# Designing a nanobody against 7,8-dihydroneopterin aldolase

Our target is 7,8-dihydroneopterin aldolase from the PVC group of bacteria.

Target sequence: MESKMDRIFIVDLKVMSLIGVYPEERESPQPLLINVALSCDLHAAGQSDVLEDTIDYHQLERSIVALVEESQVELLEVLAEQIAVLGLADMRVKEVVVRIEKTGALDASRAAAVEVIREQR

Starting nanobody, numbered sequentially along the chain: QVQLQESGGGLVQAGGSLRLSCAASGIPIDELFMAWYRQTPGKQRERIAIIAPDGTAVYVDSVKGRFTISRDDAKNTMYLQMNSLIPEDTAVYYCNLINLEGGELDRFWGRGTQVTVSS

A model of the two together, with the target as the first chain:
Amino acid sequence: MESKMDRIFIVDLKVMSLIGVYPEERESPQPLLINVALSCDLHAAGQSDVLEDTIDYHQLERSIVALVEESQVELLEVLAEQIAVLGLADMRVKEVVVRIEKTGALDASRAAAVEVIREQR
Amino acid sequence: QVQLQESGGGLVQAGGSLRLSCAASGIPIDELFMAWYRQTPGKQRERIAIIAPDGTAVYVDSVKGRFTISRDDAKNTMYLQMNSLIPEDTAVYYCNLINLEGGELDRFWGRGTQVTVSS
């Protein structure tokens, strides 16, 4: 059941990644399109107008770029898992949804994509 | 059971260095993420560095270039090398082991170690 929790989004983050299992994919970076949704309570920041009371999505974006550019994983599912761990680093985030699109991966489709949903326990 | 033991904290002059260690027992770390958090009174714990199972490390801007996280899976231990320390780095530093199974993230925490940087 979907909660009534507020969300912060990182929308259409474009990053080049060595991703995939084929030899040519291991030698040439491919563009990925990444979307992240963070479920968290934004009420405090909406009242205080203080950056500390909200999620630092600039730092999160930079962390995701750094991870993806350095990653040696082959599967989108594994990369999405790693990004989800970054999204949950701030304990105020209750749930993260990570969607990764590998554009140009399919002949007749715009992209192949995975979406993972992870939460704080 | 899973236990995390931090060591290496203490008092240091500004510009100095410290090396924190986090020894894990009760679970192999080799397939898990591990992180360092820090906390000052009245504030949320801040994740300052995290290291993936493959050794990929990510840092917040305030420590990037000064701190280095590393892991030694054979010793089941994680480290944080802290160089060029400034008084703003004064905090309790916590080791965090991250286990992500079944769609949920579980965490194990150490007791924390105090780092105090004097001017």

Every structure and binding outcome here is a computational prediction, not a measurement.

## p.Phe33Glu + p.Ile98Arg

We begin by charging two hydrophobic binder residues: Phe33 in CDR1, which rests on target Gln82 and Val85, and Ile98 in CDR3, which also meets Val85. The pair is predicted to be severely damaging. No reliable pose emerges, perhaps because charges fit poorly against the nonpolar Val85, though we cannot blame either change alone. The starting design remains the parent, our best design so far.

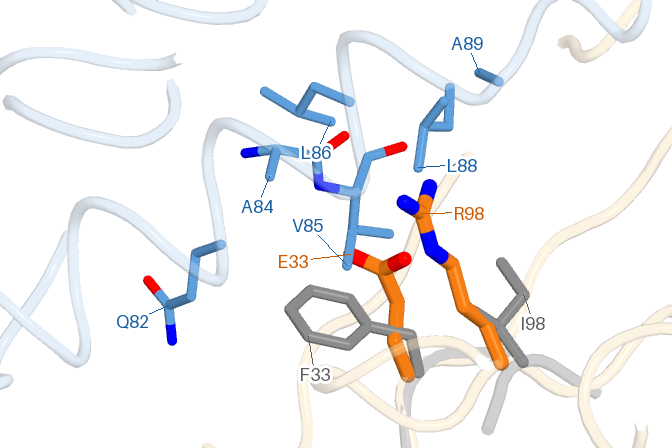
Here p.Phe33Glu + p.Ile98Arg is laid onto the parent's pose near target Gln82 and Val85, with old side chains gray, new ones orange and target residues blue. Each close-up shows one of several predicted models, with close polar atoms joined by dashes; the text follows the consensus of the predictions, so the two can differ.

## p.Ala52Phe

Now take binder Ala52 in CDR2, which only grazes target Gln82. Phenylalanine here is predicted to be advantageous. The ring reaches target Leu67, Gln82 and Leu86, probably covering a largely hydrophobic helical surface that alanine leaves open. Although binder Thr56 loosens from target Leu67, and binder Ile98 from target Val85, this variant becomes the parent.

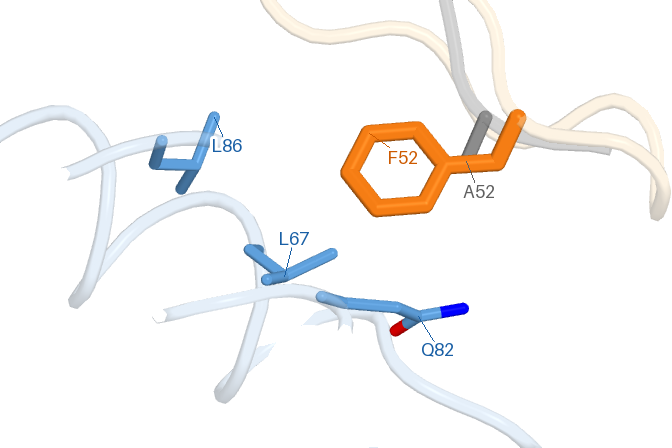
We see p.Ala52Phe with target Leu67, Gln82 and Leu86.

## p.Gly55Arg + p.Glu104Arg

Binder Gly55 in CDR2 has no lasting contact, while Glu104 in CDR3 pairs with target Arg121 but lies near the like-charged Glu119. Making both arginine is computed to be neutral. Arg55 finds no steady partner, and Arg104 seems to trade one attraction and repulsion for another, pairing with Glu119 while approaching Arg121. As with any tie, we keep the parent.

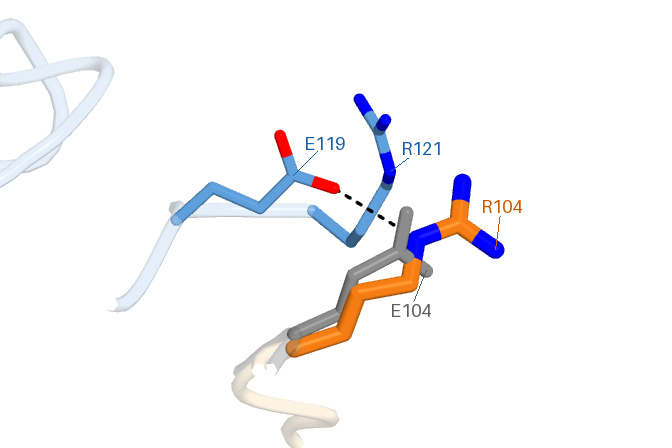
This is p.Glu104Arg beside target Glu119 and Arg121.

## p.Phe33Pro + p.Thr56Val

Here proline replaces binder Phe33, still on target Gln82 and Val85, and valine replaces Thr56 in CDR2, which brushes target Leu67. Together they are predicted to be helpful, giving us a new parent. Pro33 makes no steady contact, Val56 lies against target Glu70, and binder Phe52 and Ile98 both gain contact with target Val85. That repacking may explain the gain, but we cannot divide the credit.

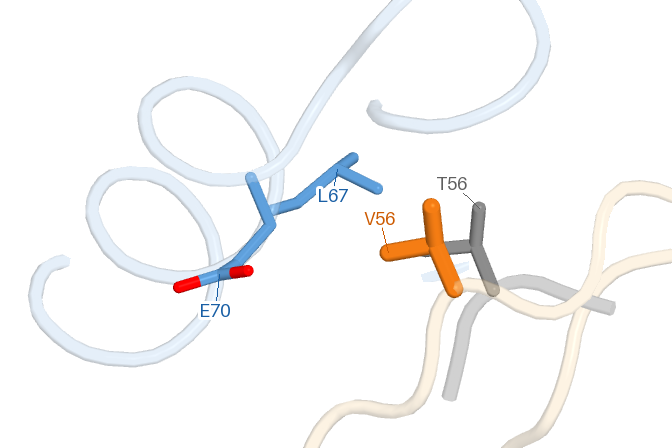
The view shows p.Thr56Val with target Leu67 and Glu70.

## p.Ile98Leu

What if binder Ile98, resting on target Val85, becomes leucine? The swap is predicted to be harmless. Leu98 only skims Val85, and binder Leu105 loses its contact there, so this packing apparently has some slack. We keep isoleucine.

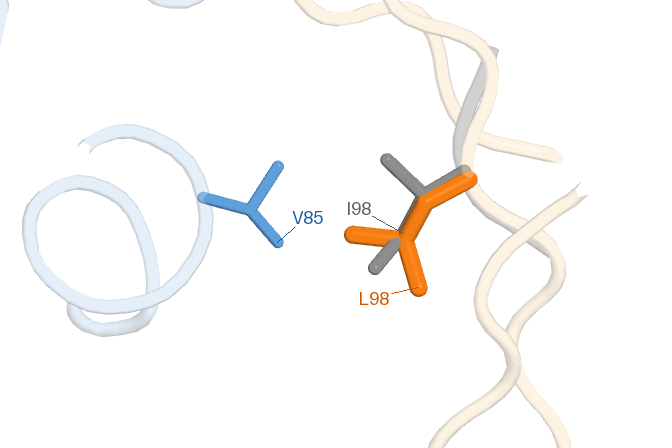
Here is p.Ile98Leu next to target Val85.

## p.Leu105Val

Binder Leu105 in CDR3 touches target Val85 and Leu88, while its backbone hydrogen-bonds to the backbones of target Glu119 and Arg121. Shortening it to valine is predicted to be tolerated, without gain. Val105 gives up Val85, and binder Leu100 leaves target Arg118, but the Leu88 contact and backbone bonds survive, which may be enough.

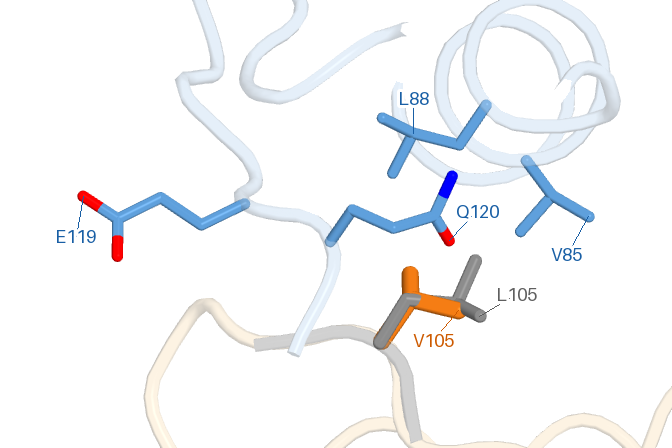
We see p.Leu105Val near target Val85, Leu88 and Glu119.

## p.Val58Ile + p.Leu105Arg

Next, binder Val58 in CDR2, lying on target Ser63 and Leu67, becomes isoleucine, and Leu105, with its packing and backbone bonds, becomes arginine. This variant is computed to be strongly unfavorable, and we drop it. Ile58 keeps both contacts and adds target Ala66. Arg105, however, holds nothing steadily, and binder Gly103 loses its backbone bond to target Glu119. A charge at a hydrophobic site plausibly dislodges the loop, although neither change is tested alone.

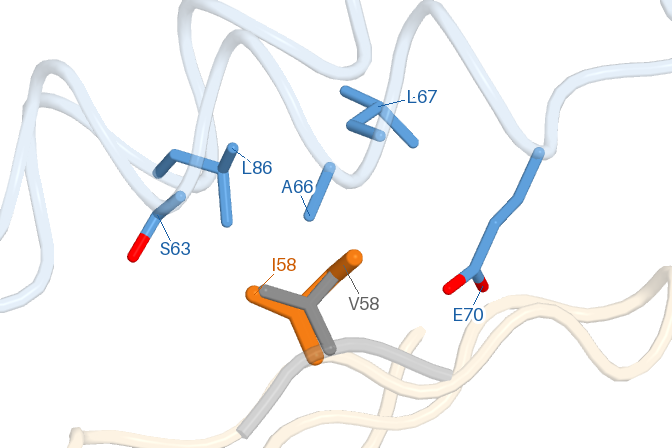
This is p.Val58Ile among target Ser63, Ala66 and Leu67.

## p.Phe52Trp + p.Arg107Val

Binder Phe52 covers target Leu67, Gln82, Val85 and Leu86. Arg107 in CDR3 leans on target Met91 and hydrogen-bonds to Gln120 and the Leu88 backbone. Substituting tryptophan and valine, respectively, is computed to be neutral. Trp52 covers the same residues, while Val107 merely brushes Met91. New contacts may compensate: binder Arg47 bonds to the target's Val85 backbone, and binder Val58 reaches target Ala66.

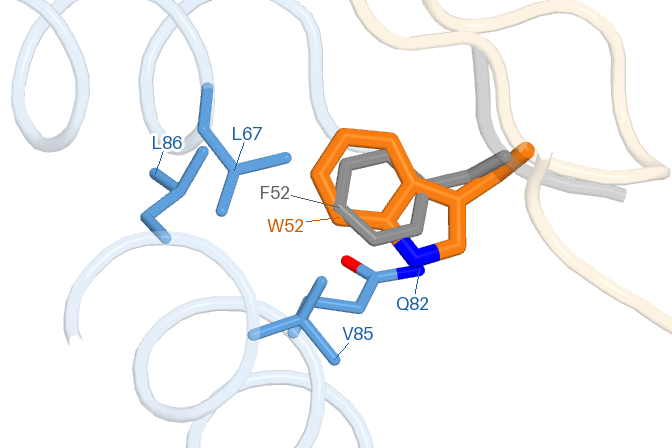
The view shows p.Phe52Trp with target Leu67, Gln82, Val85 and Leu86.

## p.Tyr59Trp + p.Leu100Ile

Binder Tyr59 in CDR2 hardly reaches target Gln59 and Ser63, and Leu100 in CDR3 rests on target Arg118. Tryptophan at 59 with isoleucine at 100 is predicted to be harmless, but no better. Trp59 stays peripheral, and Ile100 shifts to target Glu81, apparently an even exchange.

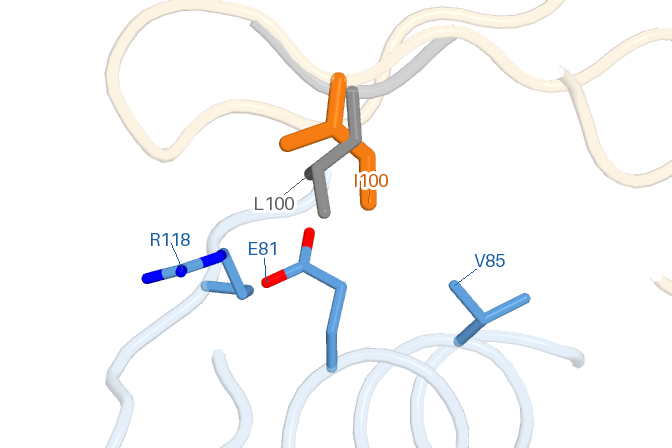
Here is p.Leu100Ile near target Glu81, Val85 and Arg118.

## p.Tyr59Phe

Now we remove just the hydroxyl of binder Tyr59, at the fringe of target Gln59 and Ser63. The prediction is neutral. Phenylalanine is equally detached, suggesting that the hydroxyl contributes little.

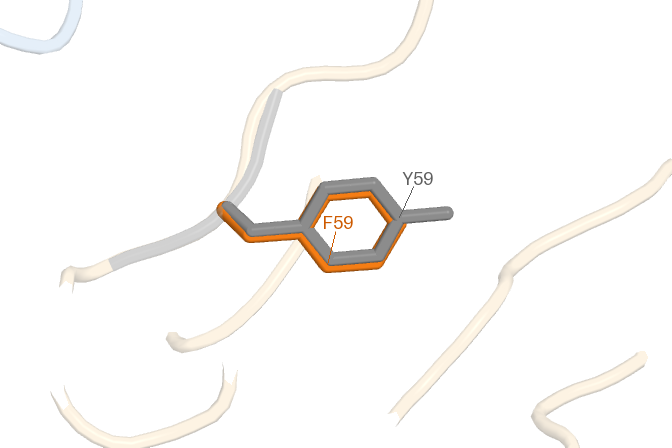
We see p.Tyr59Phe, with no target residue close enough to draw.

## p.Leu100Phe + p.Asp106Phe

Two CDR3 residues become phenylalanine: binder Leu100, on target Arg118, and Asp106, salt-bridged to target Arg121. The combination is predicted to be tolerated, with no advantage. Phe100 adds target Glu81 and Val85, while Phe106 touches Arg121 without the charge pairing. Gain and loss may cancel, or both may be small.

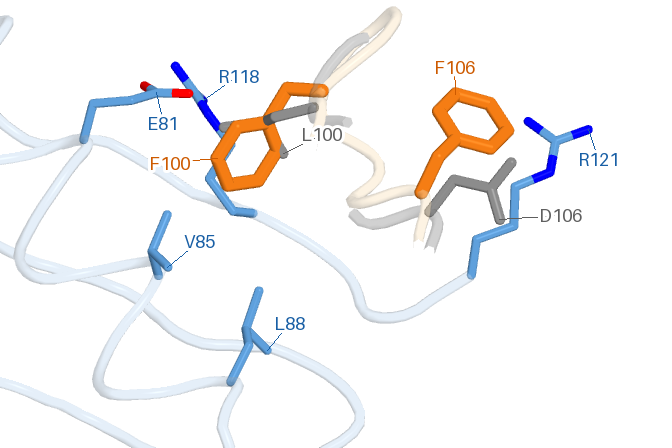
This is p.Leu100Phe + p.Asp106Phe with target Glu81, Val85, Arg118 and Arg121.

## p.Leu100Glu + p.Asp106Gln

Suppose those same binder residues, on target Arg118 and Arg121, become glutamate and glutamine instead. This too is computed to be neutral. Glu100 forms a salt bridge with Arg118 but approaches the negative target Glu81, which may offset it. Gln106 still touches Arg121, and binder Ile98 slips off target Val85. The salt bridge at 106 looks dispensable.

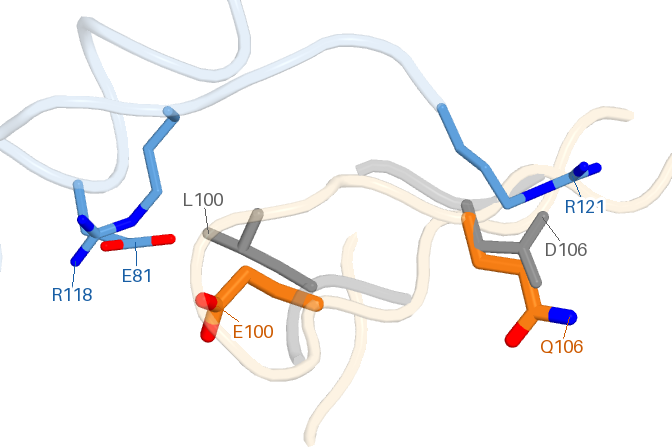
The view shows p.Leu100Glu + p.Asp106Gln with target Glu81, Arg118 and Arg121.

## p.Gly103Arg

Binder Gly103 in CDR3 shares a backbone hydrogen bond with Glu119 on a target strand. Arginine here is predicted to be harmless. It adds contact with target Ile117 to no evident benefit and preserves the bond, which is probably what this position supplies.

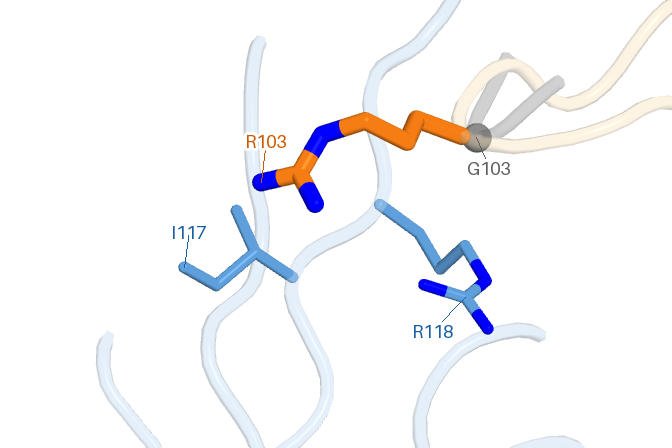
Here is p.Gly103Arg beside target Ile117 and Arg118.

## p.Val58Glu

We return to binder Val58, against the target helix at Ser63 and Leu67. Glutamate in its place is predicted to be harmful, so valine stays. Glu58 hydrogen-bonds to Ser63 but abandons Leu67. The polar bond likely cannot repay the lost hydrophobic contact and the cost of partly burying a charge.

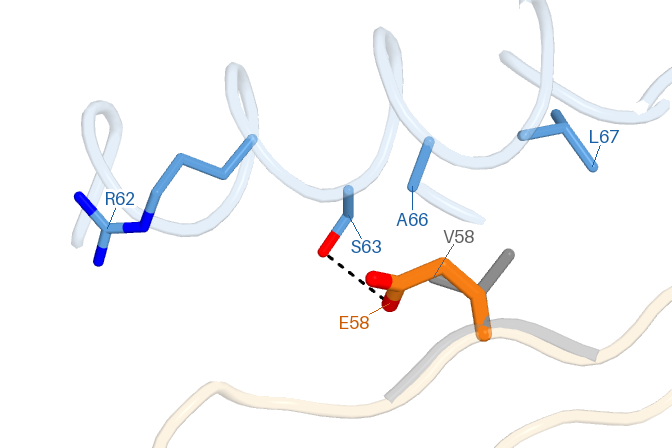
We see p.Val58Glu near target Arg62, Ser63 and Leu67.

## p.Leu100Val + p.Gly103Glu

Valine now replaces binder Leu100, on target Arg118, and glutamate replaces Gly103, bonded to target Glu119. The pair is computed to be neutral. Val100 moves to target Glu81, and binder Asp61 packs less against target Arg62. Glu103 brings like charge near Glu119 yet keeps the backbone bond, which seems to matter more.

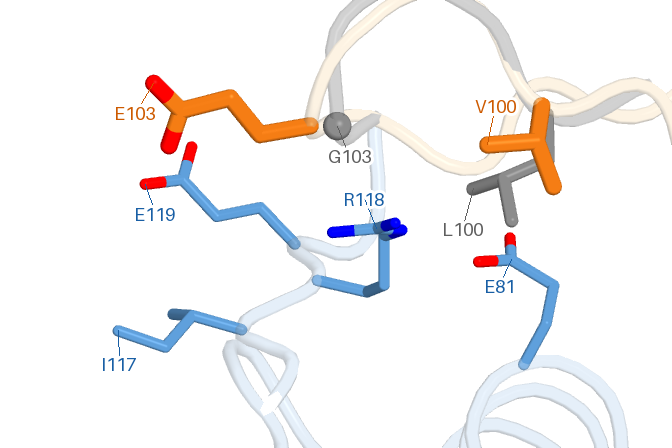
This is p.Leu100Val + p.Gly103Glu with target Glu81, Arg118 and Glu119.

## p.Leu105Ile

Consider isoleucine for binder Leu105, which sits on target Val85 and Leu88 and bonds to the Glu119 and Arg121 backbones. The change is predicted to be tolerated, without improvement. All those contacts persist, suggesting that hydrophobic character counts here more than exact branching.

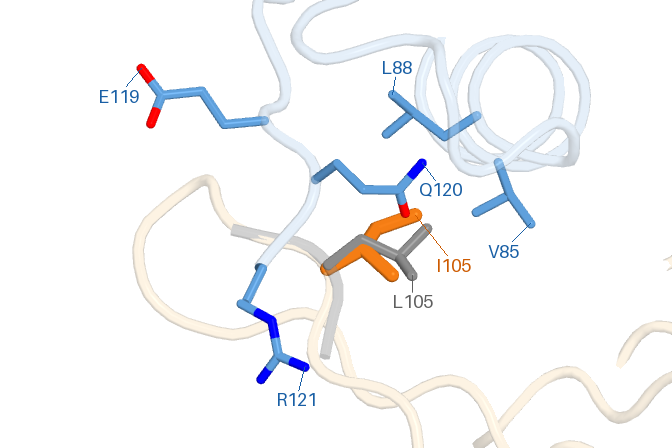
The view shows p.Leu105Ile with target Val85, Leu88, Glu119 and Arg121.

## p.Asp54Glu

Binder Asp54 in CDR2 makes glancing contact with target Val73 and Gln82. Lengthening it to glutamate is computed to be neutral. Glu54 hydrogen-bonds to Gln82, and binder Val56 gains target Leu67. The contacts do not explain why no benefit follows.

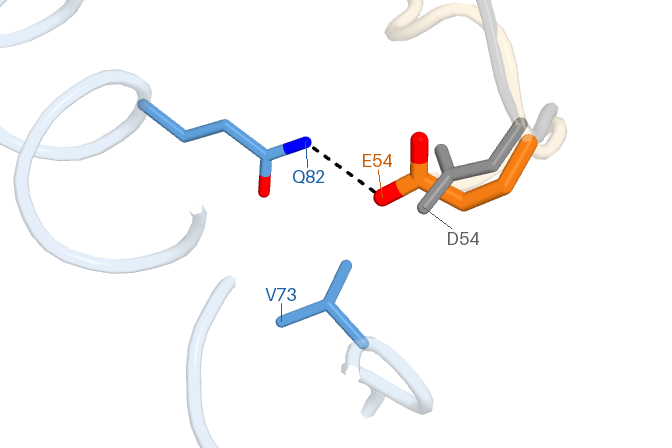
Here is p.Asp54Glu near target Val73 and Gln82.

## p.Arg107Gln

Binder Arg107 engages target Met91, Gln120 and the Leu88 backbone. Glutamine in its place is predicted to be harmless, though no better. Only the Gln120 bond remains, but framework Arg47 again bonds to the target's Val85 backbone, possibly making up the difference.

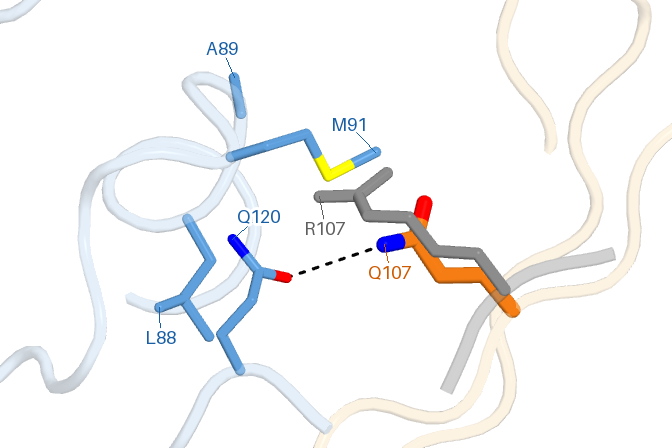
We see p.Arg107Gln with target Leu88, Met91 and Gln120.

## p.Phe52Trp + p.Gly103Thr

Tryptophan replaces binder Phe52, on target Leu67, Gln82, Val85 and Leu86, while threonine replaces Gly103, bonded to target Glu119. The outcome is computed to be neutral, so the parent stands. Both positions keep their contacts, and the larger ring apparently finds nothing more to cover.

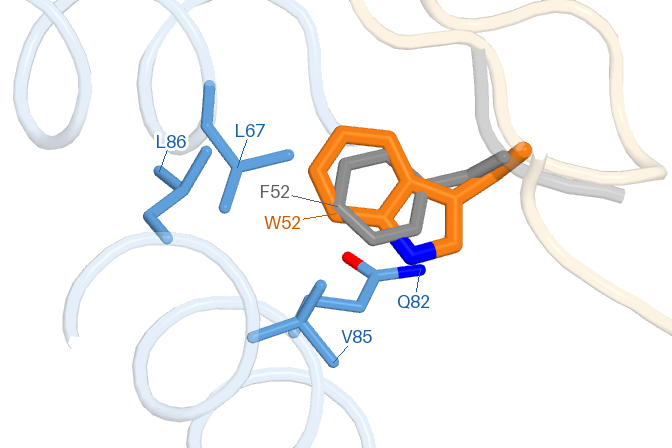
This is p.Phe52Trp among target Leu67, Gln82, Val85 and Leu86.

## What this target wants

Our best design carries p.Phe33Pro + p.Ala52Phe + p.Thr56Val. It has a confidently modelled interface and is predicted to be far more favorable than the start.

Final sequence: QVQLQESGGGLVQAGGSLRLSCAASGIPIDELPMAWYRQTPGKQRERIAIIFPDGVAVYVDSVKGRFTISRDDAKNTMYLQMNSLIPEDTAVYYCNLINLEGGELDRFWGRGTQVTVSS

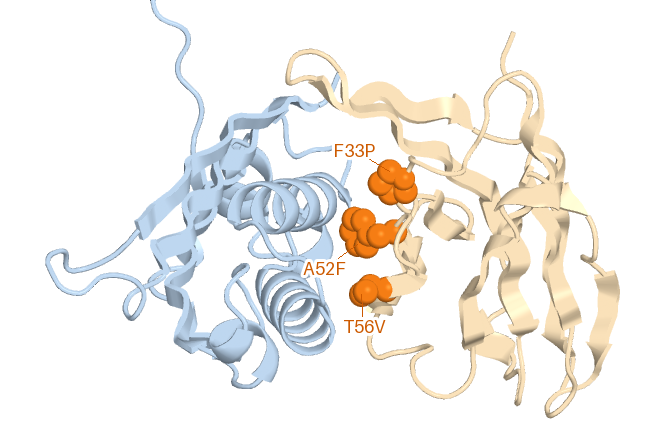
The whole complex shows the target in pale blue, the binder in pale orange and the changed side chains as orange spheres.

The predictions favor hydrophobic coverage of the target's helices: an aromatic ring at binder 52 over Leu67, Gln82, Val85 and Leu86, a small aliphatic residue at binder 58, and aliphatic side chains at binder 98 and 105 near Val85 and Leu88. Pro33 and Val56 are favored as a pair.

They also favor keeping the backbone bonds from binder 103 and 105 to the target's Glu119 to Arg121 stretch. Framework Tyr37, Gln44, Arg47, Val60 and Asp61 contact the target too, but go untested. Binder positions 54, 55, 59, 100, 103, 104, 106 and 107 accept the substitutions tried, and extra salt bridges or hydrogen bonds there bring no predicted gain.

Above all, the predictions argue against charge on the hydrophobic surface. That evidence is direct for glutamate at binder 58, and comes from paired changes at 33, 98 and 105.